Mutating a minibinder against an SCP2 domain-containing protein

The target is an SCP2 domain-containing protein from an Acidimicrobiia bacterium.

Target sequence: MVEQARYLSDEWFGLNLRAASGWPEQPGVDCSVNYEVAGAPDGKVRYHAVIRDGRLVEMAAGKLADADVSIIYKYADARAEISAGQHPDLAYMSGQMKLEGDYARWVFGLRPLLDSAEYDAFRSTLAESTEF

Starting binder sequence: SEYRRILGHQKEKLEVLREYAKENLSPEAVRRVEDAVDEVMDYVDSVDEEDLDEEEAQAAIEALVRLFWRIVRMILRALQ

All structures and binding effects described here were inferred by computation, not observed in experiments.

The first trial made R5L and F68I in the starting binder, which served as the template. In helix 1, R5 grazed target S94, while in helix 3, F68 lay against target Y92 and M93. The variant was predicted to bind less strongly than the template. L5 had no lasting contact, and I68 reached only M93. A smaller, branched side chain may have underfilled the space at position 68, though R5L could have contributed.

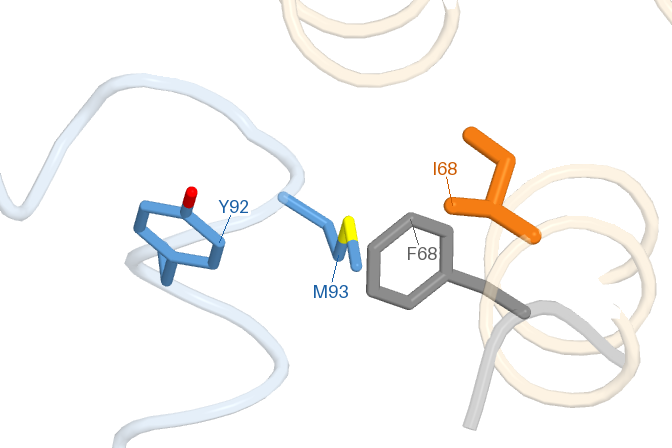
F68I beside target Y92 and M93, with the old side chain in gray, the new one in orange and target residues in blue. Each close-up shows one of several predicted models, with close polar atoms joined by dashes; the discussion ignores those that don't recur across predictions.

The second trial combined K13V, Y20W and L76W. Binder K13 had touched target Y92 and M93, Y20 had touched A104 and F108, and L76 had touched F108 and R111. In the prediction, the variant about matched the template, which was kept. V13 lost target M93, W20 added Y103, and W76 traded F108 for P112. Gains and losses may have cancelled.

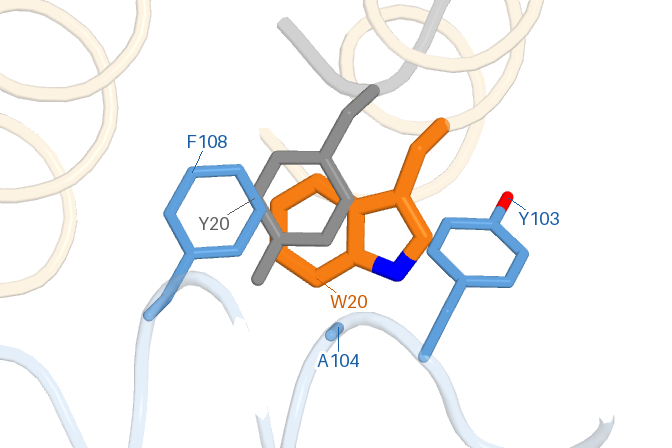
Y20W with target Y103, A104 and F108.

Next came Q10R, at a helix 1 glutamine that rested against target M93. Modeling suggested that the binder lost a great deal of affinity. R10 found no steady partner, and binder R73 now sat near the like-charged target R111. A long, charged side chain was probably a poor neighbor for the nonpolar methionine.

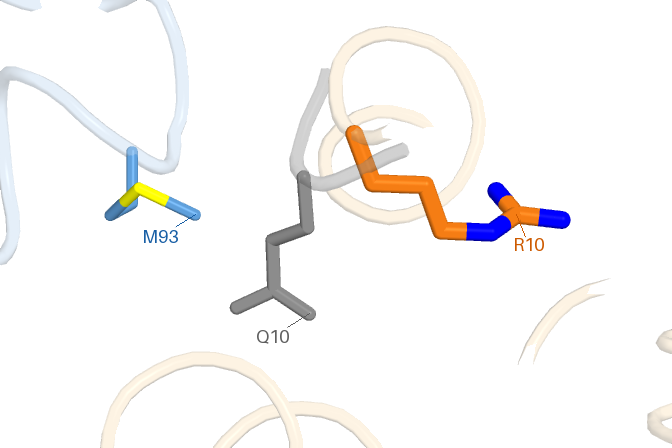
Q10R with target M93.

The fourth trial, F68W, replaced the ring lying against target Y92 and M93. This likely made the binder tighter, and the variant became the template. W68 kept both partners and added target D89 and V107. Binder W69 gave up several contacts but formed a hydrogen bond to target D89, and binder Q10 gained a backbone-to-backbone hydrogen bond with target M93. The larger indole ring seemed to fill this mostly hydrophobic site better.

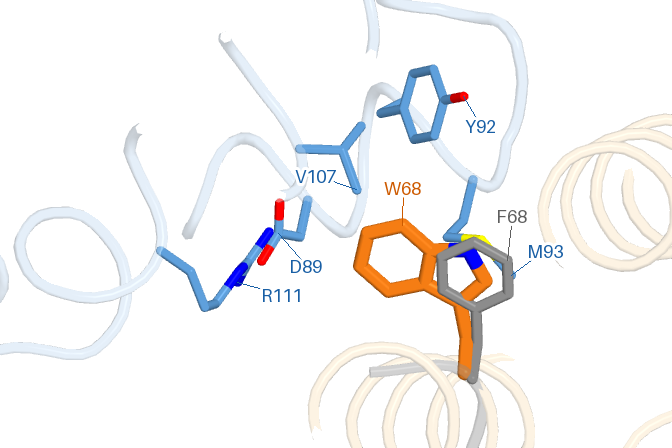
F68W with target D89, Y92, M93, V107 and R111.

The fifth trial paired L17F with V72F. Binder L17 had contacted target F108, and V72 had sat against V107, F108 and R111. Predicted binding was far weaker than the template's. No reliable bound arrangement emerged, so the new contacts could not be read. Two added rings may have crowded target F108, but neither could be blamed individually.

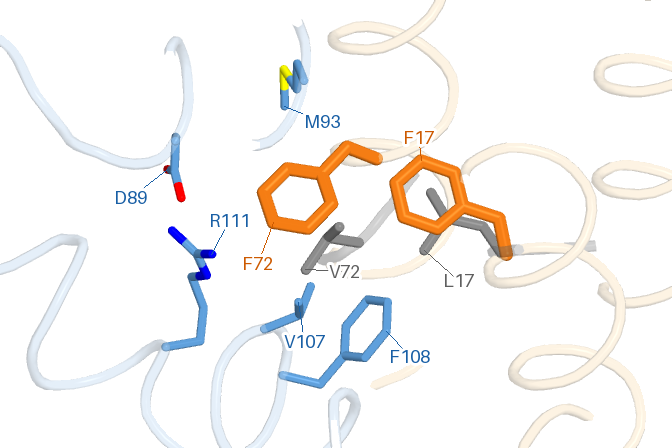
V72F and L17F with target D89, M93, V107, F108 and R111.

V16D then altered a helix 1 valine next to target Y103. The template was expected to bind about as well as the variant, and stayed in place. D16 still touched Y103, although binder L76 lost target F108. The position may have been exposed enough for a charge to stay in water.

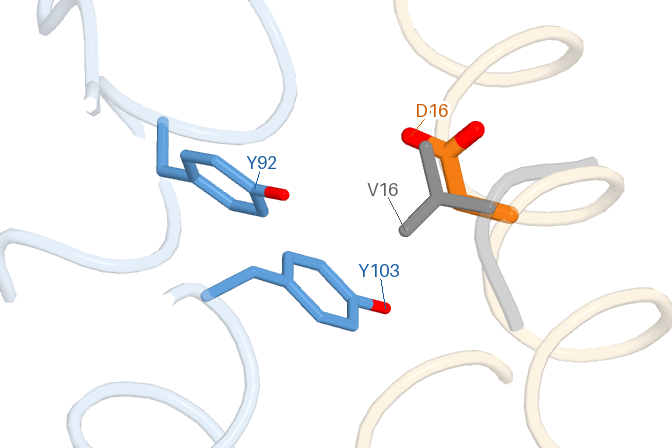
V16D with target Y92 and Y103.

The seventh trial introduced H9L and Q10F. Binder H9 had leaned on target S94 and the loop residue G95, and Q10 had both touched M93 and bonded to its backbone. Modeling indicated a large loss of affinity. L9 only skimmed the target, and F10 stayed against M93 without the hydrogen bond. Because that bond joined two backbones, its loss suggested that the new side chains had shifted the helix.

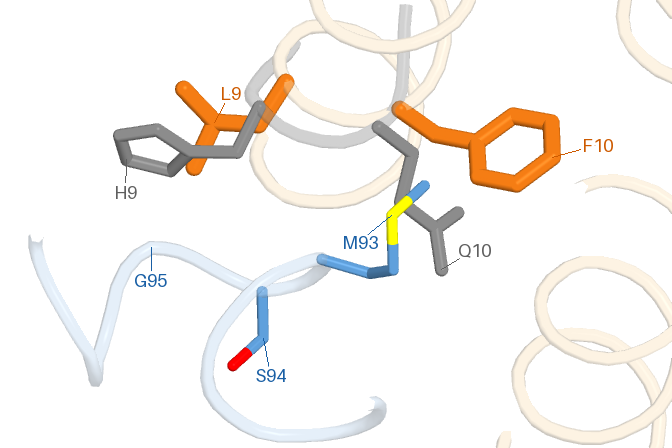
H9L and Q10F with target M93, S94 and G95.

The eighth trial made I6L and W69F. Binder I6 had touched target S94, while W69 had contacted L90 and hydrogen-bonded to D89. The pair likely made the binder much looser. L6 kept S94, and F69 touched target D89, M93 and R111, but the hydrogen bonds from binder positions 69 and 10 both disappeared. Phenylalanine has no side-chain donor to offer an aspartate, a plausible cause, although I6L was not tested separately.

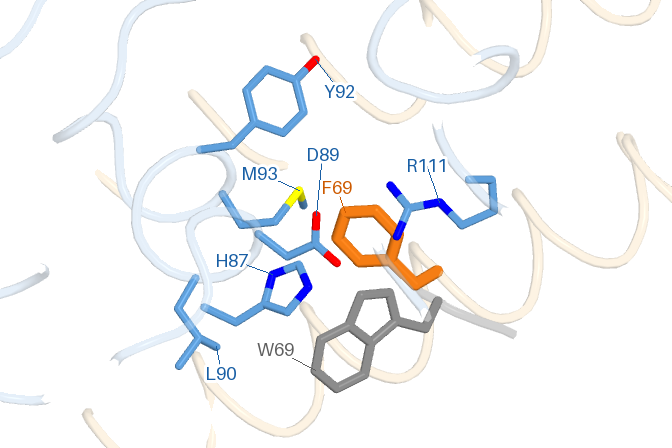
W69F with target H87, D89, L90, Y92, M93 and R111.

Q10K returned to the binder glutamine that met target M93 through both contact and a backbone hydrogen bond. The variant was computed to bind far less strongly than the template. K10 still touched M93, but the bond was gone, and binder W68 lost target D89. As with arginine, a positive charge seemed ill suited here.

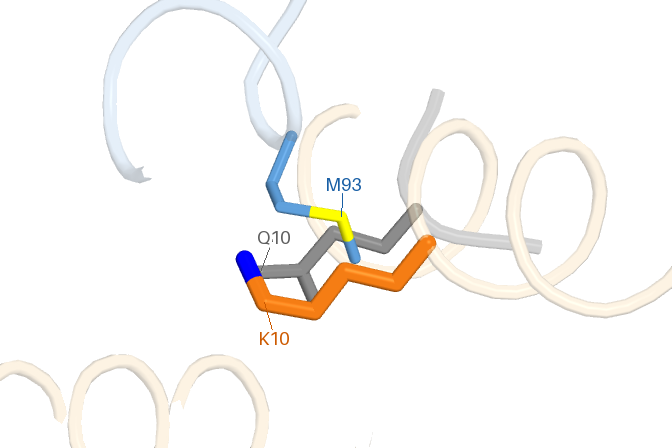
Q10K with target M93.

The tenth trial, L76I, changed a helix 3 leucine lying against target F108 and R111. The prediction was a near tie, so the template remained. I76 kept both partners, suggesting that this site was not particular about where the side chain branched.

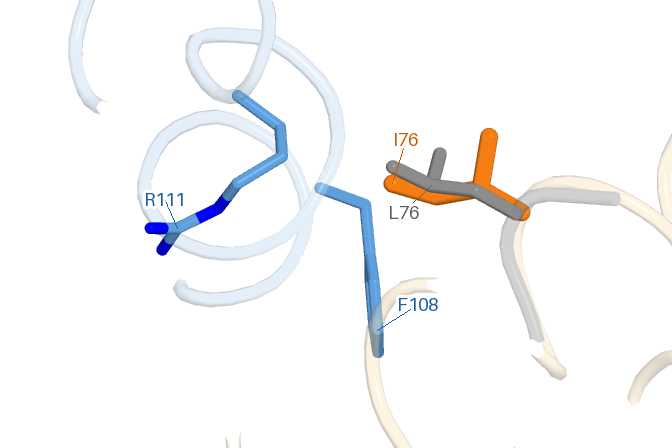
L76I with target F108 and R111.

The eleventh trial combined Q10E, K13E and I75Y. Binder Q10 had engaged target M93, K13 had lain along Y92 and M93, and I75 had touched F108. In the model, affinity fell sharply. E13 gained a hydrogen bond to Y92 and Y75 kept F108, but E10 lost the backbone bond to M93. Charge at position 10 was again a suspect, though three simultaneous mutations left the cause open.

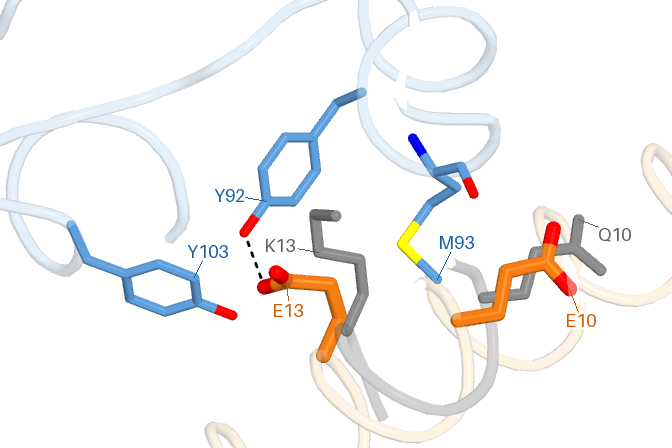
K13E and Q10E with target Y92, M93 and Y103.

I6M and W69Y followed, replacing the binder's contact with target S94 and its hydrogen-bond donor to D89. These likely left the binder neither tighter nor looser, and were not adopted. M6 made only glancing contacts, and binder L17 and V72 lost some of theirs. Y69 preserved the bond to D89, and binder K13 gained one to the backbone of target Y92. The tyrosine hydroxyl may have supplied what phenylalanine lacked.

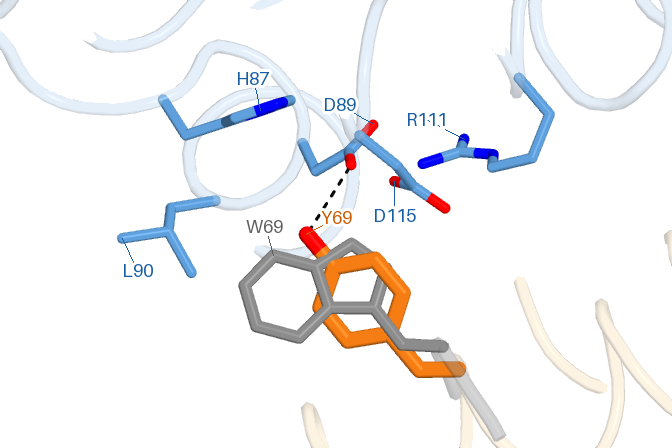
W69Y with target H87, D89, L90, R111 and D115.

The thirteenth trial joined W69Q to V72L. Binder W69 had bonded to target D89 and touched L90, and V72 had nestled against V107, F108 and R111. This variant was predicted to bind more strongly and became the template. Q69 kept the hydrogen bond without the ring's packing, and L72 kept all three partners. Binder K13 bonded to the backbone of target Y92, and binder V65 reached target D89. Position 69 appeared to need a donor more than bulk, although the gain could not be assigned to either mutation.

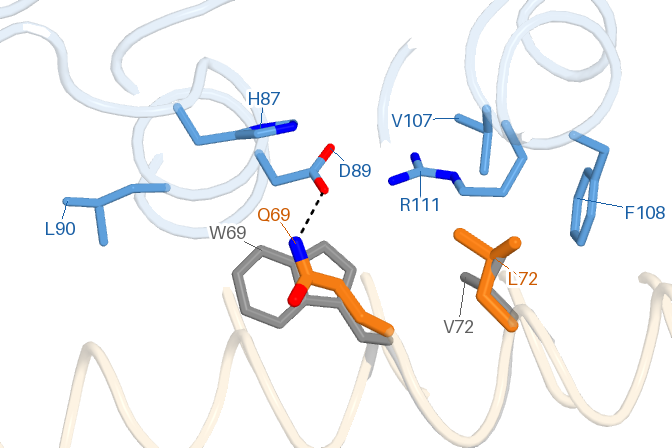
V72L and W69Q with target H87, D89, L90, V107, F108 and R111.

The fourteenth trial made Q10M, E62A and the reversion L72V. Binder Q10 had engaged target M93, E62 had brushed L90, and L72 had touched V107, F108 and R111. The template was outperformed in the prediction, and this variant replaced it. M10 kept both the contact and the backbone bond with M93, A62 had no stable contact, and V72 retained leucine's partners. Binder Y20 gained target Y103, while binder L76 lost target F108. Methionine, uncharged and unbranched like glutamine, may have suited M93 well, but the credit belonged to the three mutations together.

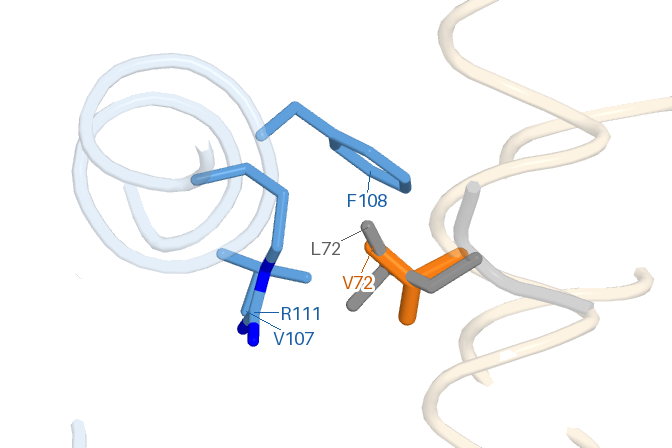
L72V with target V107, F108 and R111.

V65E changed a helix 3 valine that contacted target D89, L90 and M93. Modeling suggested that the binder roughly retained its affinity, and the template stood. E65 still lay against L90 and M93 but brought its negative charge near D89. The contacts did not explain why this cost so little.

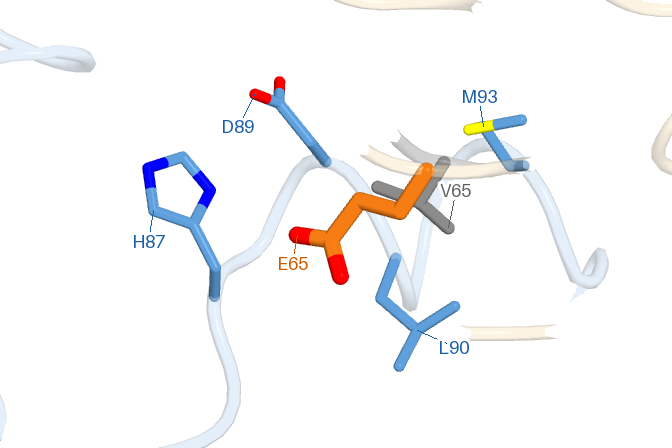
V65E with target H87, D89, L90 and M93.

The sixteenth trial paired L17V with I61W. Binder L17 had rested against target F108, and I61 had been at the fringe of L90. The variant was expected to be about as tight as the template and was not kept. V17 now scarcely reached F108, W61 remained marginal, and binder M10 picked up target S94. Neither mutated position seemed decisive.

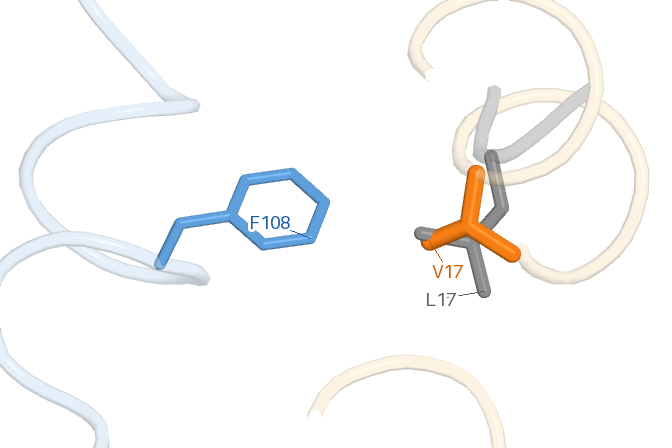
L17V with target F108.

The best design came from the fourteenth trial and carried Q10M, E62A, F68W and W69Q relative to the start. It was predicted to bind far better than the starting binder, with a confidently modeled interface.

Final binder sequence: SEYRRILGHMKEKLEVLREYAKENLSPEAVRRVEDAVDEVMDYVDSVDEEDLDEEEAQAAIAALVRLWQRIVRMILRALQ

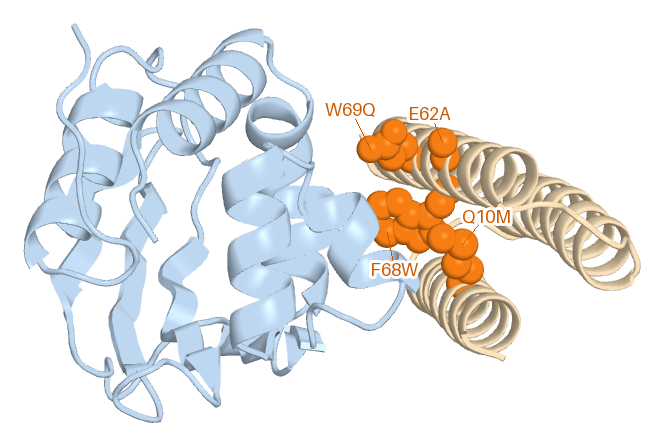
The whole final complex, with the target in pale blue, the binder in pale orange and side chains that differ from the start as orange spheres.

The predictions favored a binder whose helices 1 and 3 covered the target's hydrophobic surface around Y92, M93, V107 and F108. The clearest preference was for tryptophan at binder position 68, the only mutation to improve predicted binding on its own. Position 69 seemed to want a hydrogen-bond donor for target D89, with glutamine sufficient. Position 10 did best with methionine or glutamine, which preserved the backbone bond to target M93, and position 72 accepted valine or leucine. Binder K13 against target Y92, Y20 against Y103, A104 and F108, and the salt bridge from R73 to D115 supported this core, while binder positions 16, 65 and 76 tolerated the single substitutions tried.

The predictions argued against charge at binder position 10, especially positive charge. With less certainty, since the mutations came in pairs, they also disfavored isoleucine at 68, phenylalanine at 10 or 69, and phenylalanines at 17 and 72 together.